Researcher: The target is pyridoxamine 5'-phosphate oxidase from Burkholderiaceae: MQTIDETAGNESIFKDSPGNPITAVRAWFAHAIAQNASEPGVMALATVSADGVPSSRIIQVLEVRDEGFVFATHAHSPKGRDIAATGWASGVFYWRETKRQVIVTGKVTLLPEEESDSLWESRPHESHAMSTVSRQSAPLEDERALADEIELVGRSASLARPQGWVGYIVRPTVLEFWEFSPDRIYKRLRYENAAGAWSNQRLQP

The starting binder has 82 residues: SDEAMKGLSPAAKAKRRQFKRKLEALIKEVNAFIKNNNISDLVKGWYRALIEMIKADKTLDYARQVWKVKMVFLAVEDDAKQ

Folding the sequences together gives this model.
Amino acid sequence: MQTIDETAGNESIFKDSPGNPITAVRAWFAHAIAQNASEPGVMALATVSADGVPSSRIIQVLEVRDEGFVFATHAHSPKGRDIAATGWASGVFYWRETKRQVIVTGKVTLLPEEESDSLWESRPHESHAMSTVSRQSAPLEDERALADEIELVGRSASLARPQGWVGYIVRPTVLEFWEFSPDRIYKRLRYENAAGAWSNQRLQP
Amino acid sequence: SDEAMKGLSPAAKAKRRQFKRKLEALIKEVNAFIKNNNISDLVKGWYRALIEMIKADKTLDYARQVWKVKMVFLAVEDDAKQ
């Protein structure tokens, strides 16, 4: 197989930057997959509490839409409560295999129930069992009992989506592309959305 | 294979088969899109090879394969618009 990150994304986005950064995001996802990046769809997502305290965790991006990045989580988790209180998130995709990052800042909104149902159906059964049983981020009192309950529930018939398991979309106002360079002049391209229009500029490392 | 299905509940087996059908349908759809759209032969070859690589990866369950093919399909669609 040809090494073809330039072919799939045309020339480097740093020399020929698309007007719409989501195009670059999709090209870089395809490239990460082609380079066998482990877990290319995971993002380290930071949220901020009502008191201004940041916290972060890894989330799986389930869909990439024109308007943003879709994930799902429990609404009553710390990140769900932060989103309800402040509505902002920042995240990073880091693919060490390609030495690339995509950095996202944006507002987060709740998806309609019908879309949350569709996201649930996109998950494997093993994910359903864990999501049904676990009270995410609550204290773990008995690890063996939790494991047994997940196994028991996982042997049951089809599992309905828990009401608190909901979809979210991060709608970017900033997207930044970062790429390693052996000359230490790391390539940076920052997009900002103002009033529905994207502009971009190269940044110094 | 039936071996990969051993020990799964009927619901888990049904879900795994559902994802396999989704994967097969999606691969057919993206290959048809590549064939029927204005994309250079070099880029078509790259995307076809990428889809075959995802399909052949025995370390992935079908749901993860579906996710990867969907991400690739989005890039294919973007290239077709250029």

Where does it sit?

Modeller: Binder helices 2 and 3 cover the target helix running from T23 to A34, with the binder's W67 reaching target P40, G41 and L62. Binder helix 1 lies against target E121 to H125. Nothing has been assayed, so all structures and binding outcomes here are computed predictions.

Researcher: The first trial makes binder substitutions F19K and V43K. F19, in helix 1, rests on target S122, R123 and P124; V43, in helix 2, has no lasting contact. Is predicted affinity enhanced?

Modeller: No, it is comparable, so the parent sequence stays. K19 hydrogen-bonds to the backbone of target E121 and S122, and K43 forms a salt bridge with target E11. These polar contacts may offset the lost ring packing.

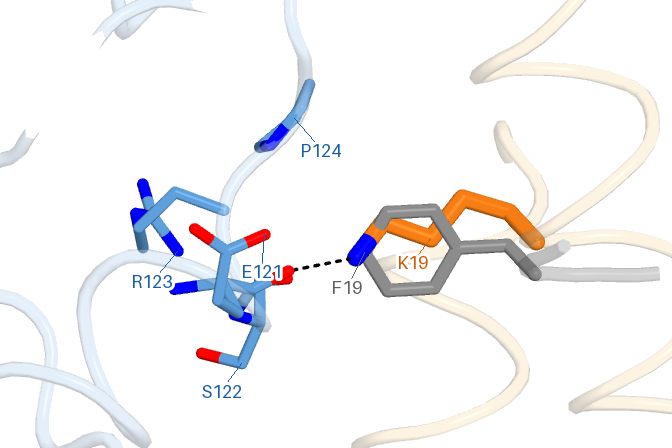
F19K beside target E121 to P124, with the old side chain gray, the new one orange and target residues blue. The close-ups each come from a single predicted structure, whose polar contacts are dashed; some don't hold up in repeat predictions, and the text doesn't count them.

Researcher: Next are A12E and N31E, both in helix 1. A12 touches target H125, while N31 makes no regular contact. Is that a predicted gain or loss?

Modeller: Seemingly a large loss. E12 still touches H125 and E31 stays off the target, though binder W46 loses target A34. The substituted residues' contacts don't explain the drop.

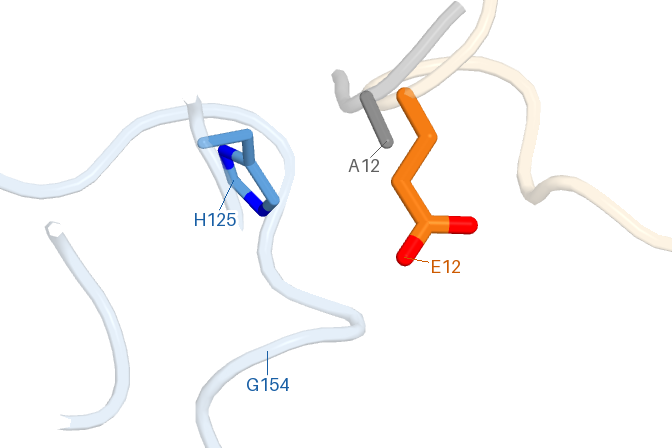
A12E with target H125 and G154.

Researcher: What about K22L in helix 1 and A49K in helix 2? The old residues only graze target E121 and M1, respectively. Does modelled affinity rise or fall?

Modeller: Neither. The new side chains find no stable partner, and there was probably little to lose at these peripheral positions.

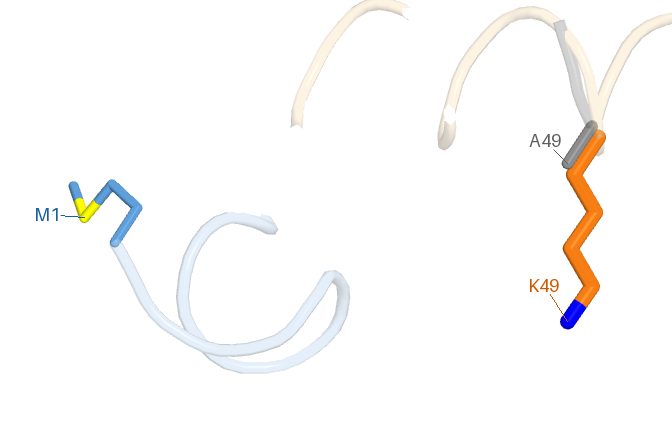
A49K near target M1.

Researcher: Now A12E returns, with L42E in helix 2. A12 lies on target H125, and L42 brushes target T7. Is affinity predicted to improve?

Modeller: Yes, and this becomes the parent sequence. E12 keeps H125, E42 packs against target A8, and binder M53 picks up target T3. Since A12E appears in both a gain and a loss, its partner substitution seems to matter: N31E may hurt, L42E may help, or both.

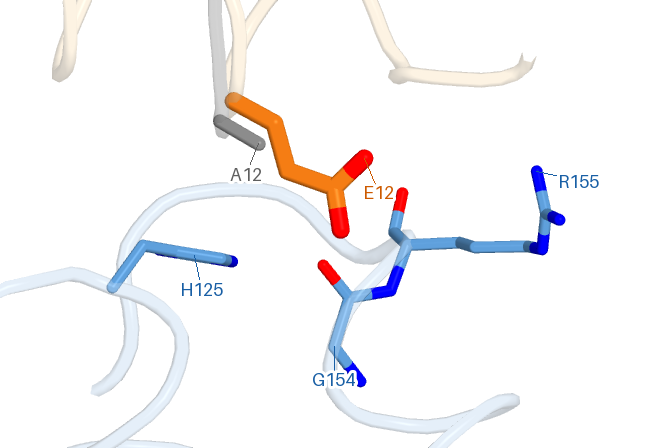
A12E with target H125, G154 and R155.

Researcher: Take F19N with A63D. F19 covers target S122 to P124, and A63, in helix 3, also meets P124. A gain or a loss in the model?

Modeller: Seemingly a loss. D63 stays on P124, but N19 comes away from the target, and binder K15 loses its salt bridge to target E121. A short amide and an acid may be poor cover for a nonpolar proline ring.

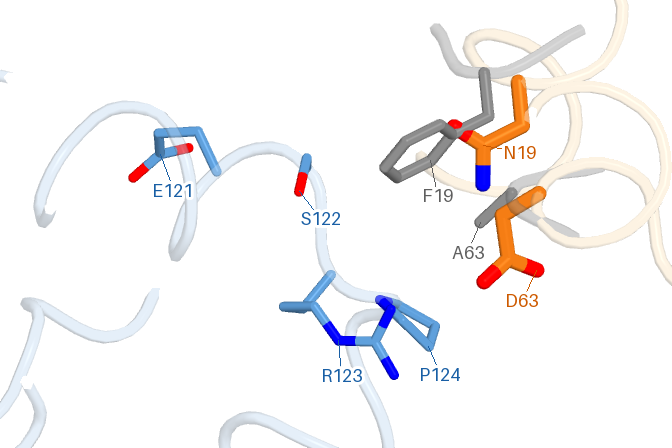
F19N and A63D with target E121 to P124.

Researcher: Suppose F19L replaces that same ring, while L74A shortens a helix 3 residue lying on target R26. Does the variant gain or lose predicted affinity?

Modeller: Neither, so it isn't kept. L19 only skims target E121 to P124, but A74 still meets R26, and binder A75 joins it. Two small side chains can apparently share that contact.

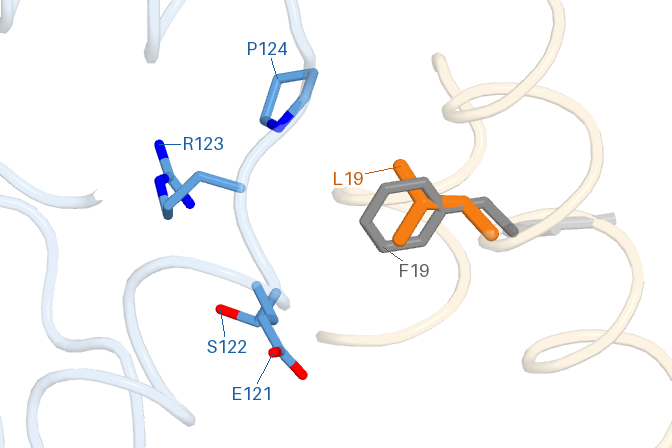
F19L with target E121 to P124.

Researcher: The next trial pairs E42F with R64T. E42 packs against target A8, and R64, in helix 3, sits near the like charge of target R123. Is computed affinity enhanced?

Modeller: No, greatly diminished. The variant has no reliable predicted placement on the target, so contacts can't tell us why. Removing an apparent repulsion is evidently no guarantee of a gain.

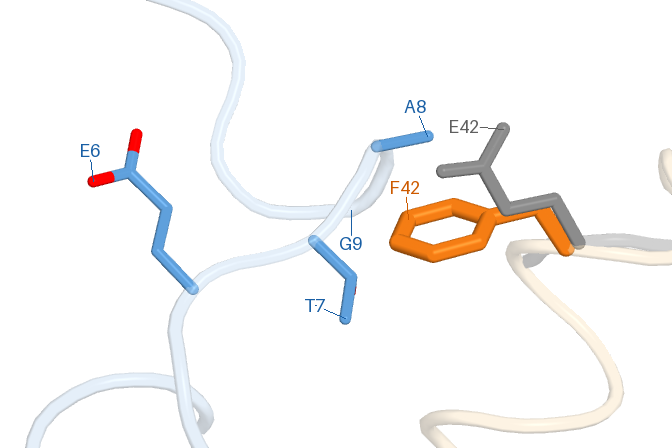
E42F near target E6 to G9, with the variant laid onto the earlier design's pose.

Researcher: Consider G7W and V43W. G7, in the binder's opening loop, has no persistent contact, and V43 now touches target A8. Gain or loss for predicted binding?

Modeller: Seemingly a wash. W7 finds no partner, and W43 lies against target G9. The extra bulk probably has no pocket to fill.

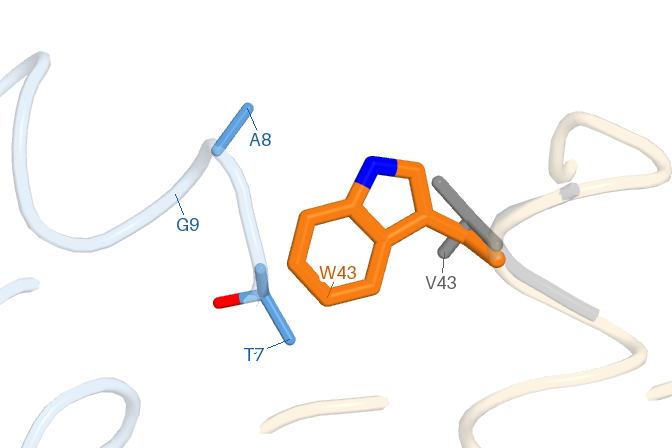
V43W with target T7, A8 and G9.

Researcher: Then come E12N and D78H. E12 rests on target H125; D78, in helix 3, touches target T23 and forms a salt bridge with target R26. Which way does modelled affinity go?

Modeller: It falls sharply. N12 keeps H125 and H78 keeps T23, but the salt bridge is gone, and binder W46 and M53 lose contacts near the target's N-terminus. Mostly neutral histidine is a poor partner for arginine, which may account for part of the drop.

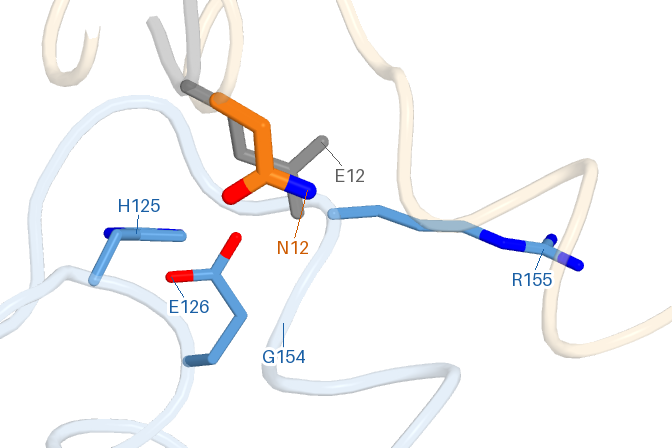
E12N with target H125, E126, G154 and R155.

Researcher: How about R48E in helix 2 and V76I in helix 3? Neither old residue holds onto the target. Is predicted affinity enhanced over the parent sequence?

Modeller: Yes, and both are carried forward. The new residues don't touch the target either, but binder helix 2 changes partners. W46 gains target A27, A49 gains A34 and M53 gains N36, while E42 gives up target A8 and W46 leaves I4 and D5. The effect looks indirect, perhaps through how the binder's helices sit, and neither substitution can be credited alone.

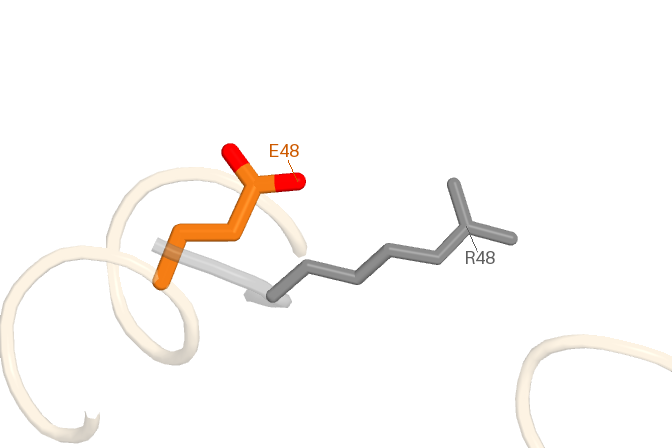
R48E, with no target residue close enough to be drawn.

Researcher: Next, E42K and D78N. E42 now lies near the like charge of target E11, and D78 still contacts target T23 and R26. Is that a predicted gain or loss?

Modeller: Seemingly a loss. K42 hydrogen-bonds to the backbone of target T7, and N78 to R26 and the backbone of T23. However, the salt bridge disappears, and binder W46 leaves target A27, H31 and A34 for T3 and I4. The new hydrogen bonds may not repay those losses.

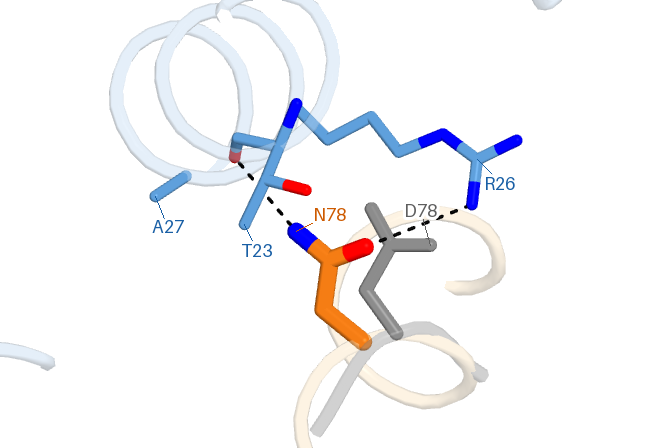
D78N with target T23, R26 and A27.

Researcher: Now F19Y adds a hydroxyl to the ring on target S122 to P124, and E42N removes the charge near target E11. Does computed affinity rise or fall?

Modeller: It falls a long way. Y19 packs on R123 and P124 and hydrogen-bonds to the R123 backbone, while N42 has no firm contact. Binder W46 loses target A27 and H31, and A49 loses A34, so the trouble may lie along helix 2.

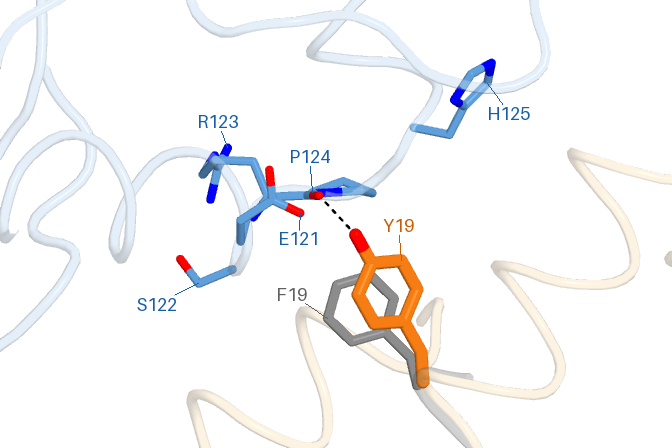
F19Y with target E121 to H125.

Researcher: Try F19M with L74I. F19 lies across target S122 to P124, and L74 against target R26 and V64. Is affinity expected to improve?

Modeller: No, it is much diminished. M19 only grazes target E121 to R123, I74 keeps R26 but misses V64, and helix 2 sheds its recently gained contacts. Both replacements are hydrophobic, so shape may matter: methionine has no flat face, and isoleucine branches closer to the backbone.

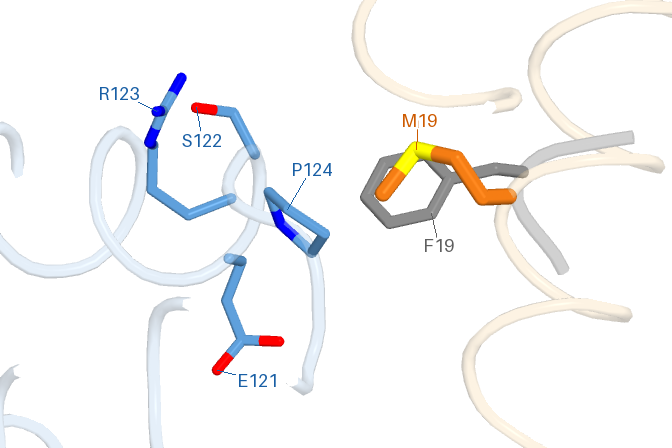
F19M with target E121 to P124.

Researcher: What of A11G and E12Q? Both old residues touch target H125, and A11 also reaches target A157. Gain or loss in the prediction?

Modeller: Seemingly neither, and the parent sequence stands. G11 keeps just a faint touch on A157, while Q12 stays on H125. That suggests position 12 can do without a charge.

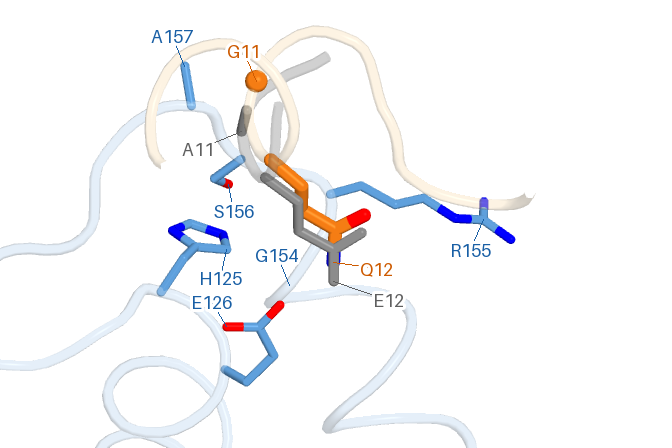
A11G and E12Q with target H125, E126 and G154 to A157.

Researcher: F19L comes back, with A49M. F19 packs on target S122 to P124, and A49 now sits against target A34. Is modelled affinity gained or lost?

Modeller: Lost, by a wide margin. The binder shifts position, L19 retains only P124, M49 has no settled contact, and binder W46 leaves target A27, A30 and H31. F19L was tolerated before, so methionine may be too large here. But lysine was also tolerated at 49, before that position met A34, and the changed parent sequence clouds both comparisons.

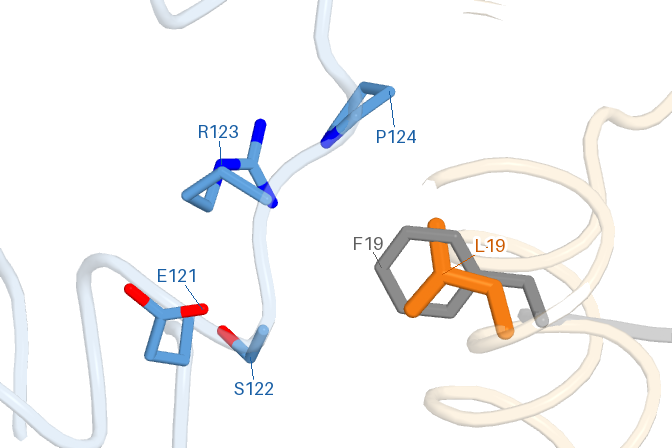
F19L with target E121 to P124.

Researcher: Another trial combines S9T and N31D. S9, in the opening loop, just brushes target G154, and N31 is clear of the target. Is predicted affinity enhanced?

Modeller: No, diminished. T9 packs against target R155 and D31 finds no partner, while binder W46 and A49 lose contacts on the target helix. Both acids tried at 31 accompany losses, hinting at an effect within the binder that target contacts don't explain.

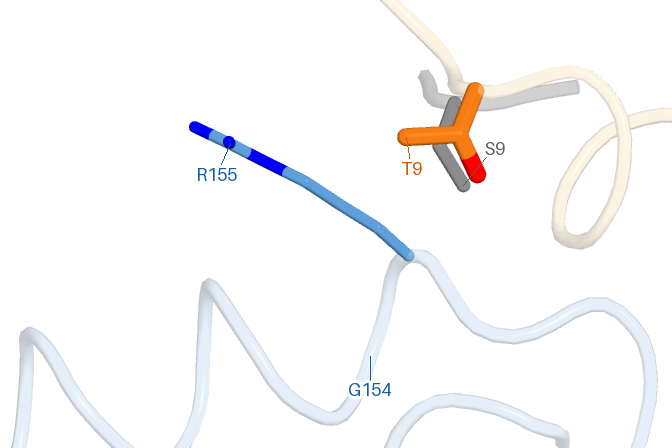
S9T with target G154 and R155.

Researcher: Now N38K and M53I. N38 is a loop residue with no consistent contact; M53, in helix 2, rests on target A34 and N36. A computed gain or loss?

Modeller: Seemingly a heavy loss. Neither new residue engages the target, the binder moves, and its W46 loses target A27, A30 and H31. Isoleucine may lack methionine's reach, though N38K could also contribute.

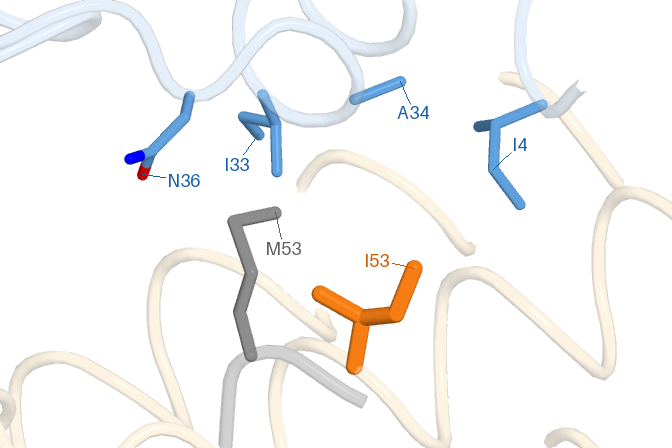
M53I with target I4, I33, A34 and N36.

Researcher: Take E12D and M71Q. E12 lies on target H125, and M71, in helix 3, on target I33. Does the variant lose or gain predicted affinity?

Modeller: It loses a great deal. The shorter D12 only skims target H125 and G154, and helix 2 again sheds contacts. Q71 touches target F29 and I33, but placing a polar amide against those hydrophobic residues is probably costly.

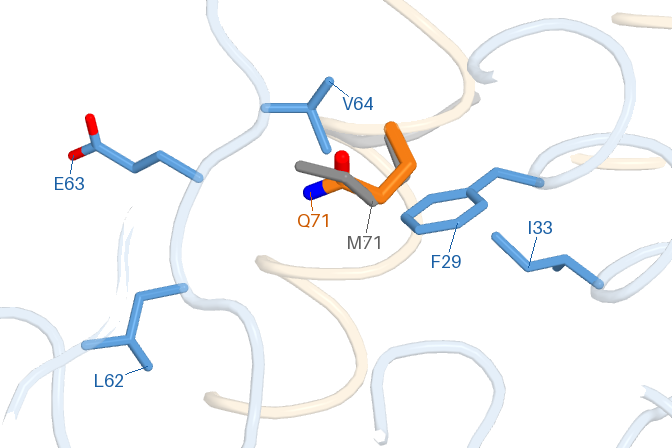
M71Q with target F29, I33 and L62 to V64.

Researcher: Which design is best overall?

Modeller: The one carrying A12E, L42E, R48E and V76I, which is predicted to bind far better than the start, with a confidently modelled interface: SDEAMKGLSPAEKAKRRQFKRKLEALIKEVNAFIKNNNISDEVKGWYEALIEMIKADKTLDYARQVWKVKMVFLAIEDDAKQ

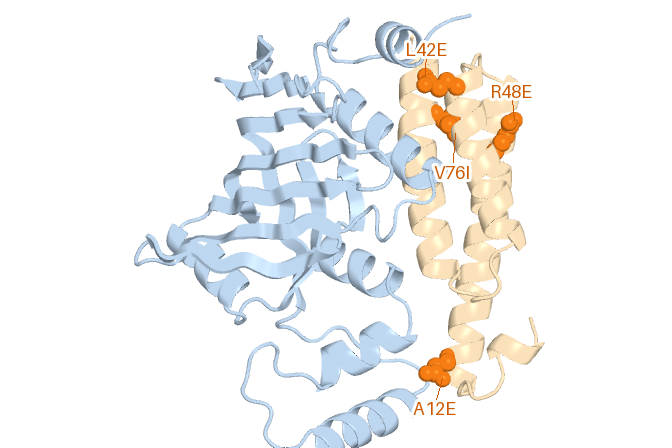
The final complex, with the target pale blue, the binder pale orange and side chains that differ from the start as orange spheres.

Researcher: So what does this target want from a binder?

Modeller: The predictions favor hydrophobic cover on the target helix around A30, I33 and A34. Binder W46, a small A49, L50, a long M53, M71 and V72 supply it. W67 packs among target F29, I33, P40, G41 and L62 and hydrogen-bonds to the backbone of V61 and L62. Neither W46 nor W67 is ever substituted, so their importance is inferred from contacts.

Around target P124 and H125, the predictions favor phenylalanine at binder position 19, although lysine and leucine each pass once, with alanine at 63 and glutamate or glutamine at 12. Salt bridges surround the core: binder K15, R16, R64 and D78 pair with target E121, E126, E39 and R26, respectively.

The substitutions come in pairs, so the cautions are tentative. The predictions argue against removing the acid at binder 78, replacing E42, putting acids at 31, using short polar residues at 12, placing a polar group at 71, or making changes that draw W46 off the target helix.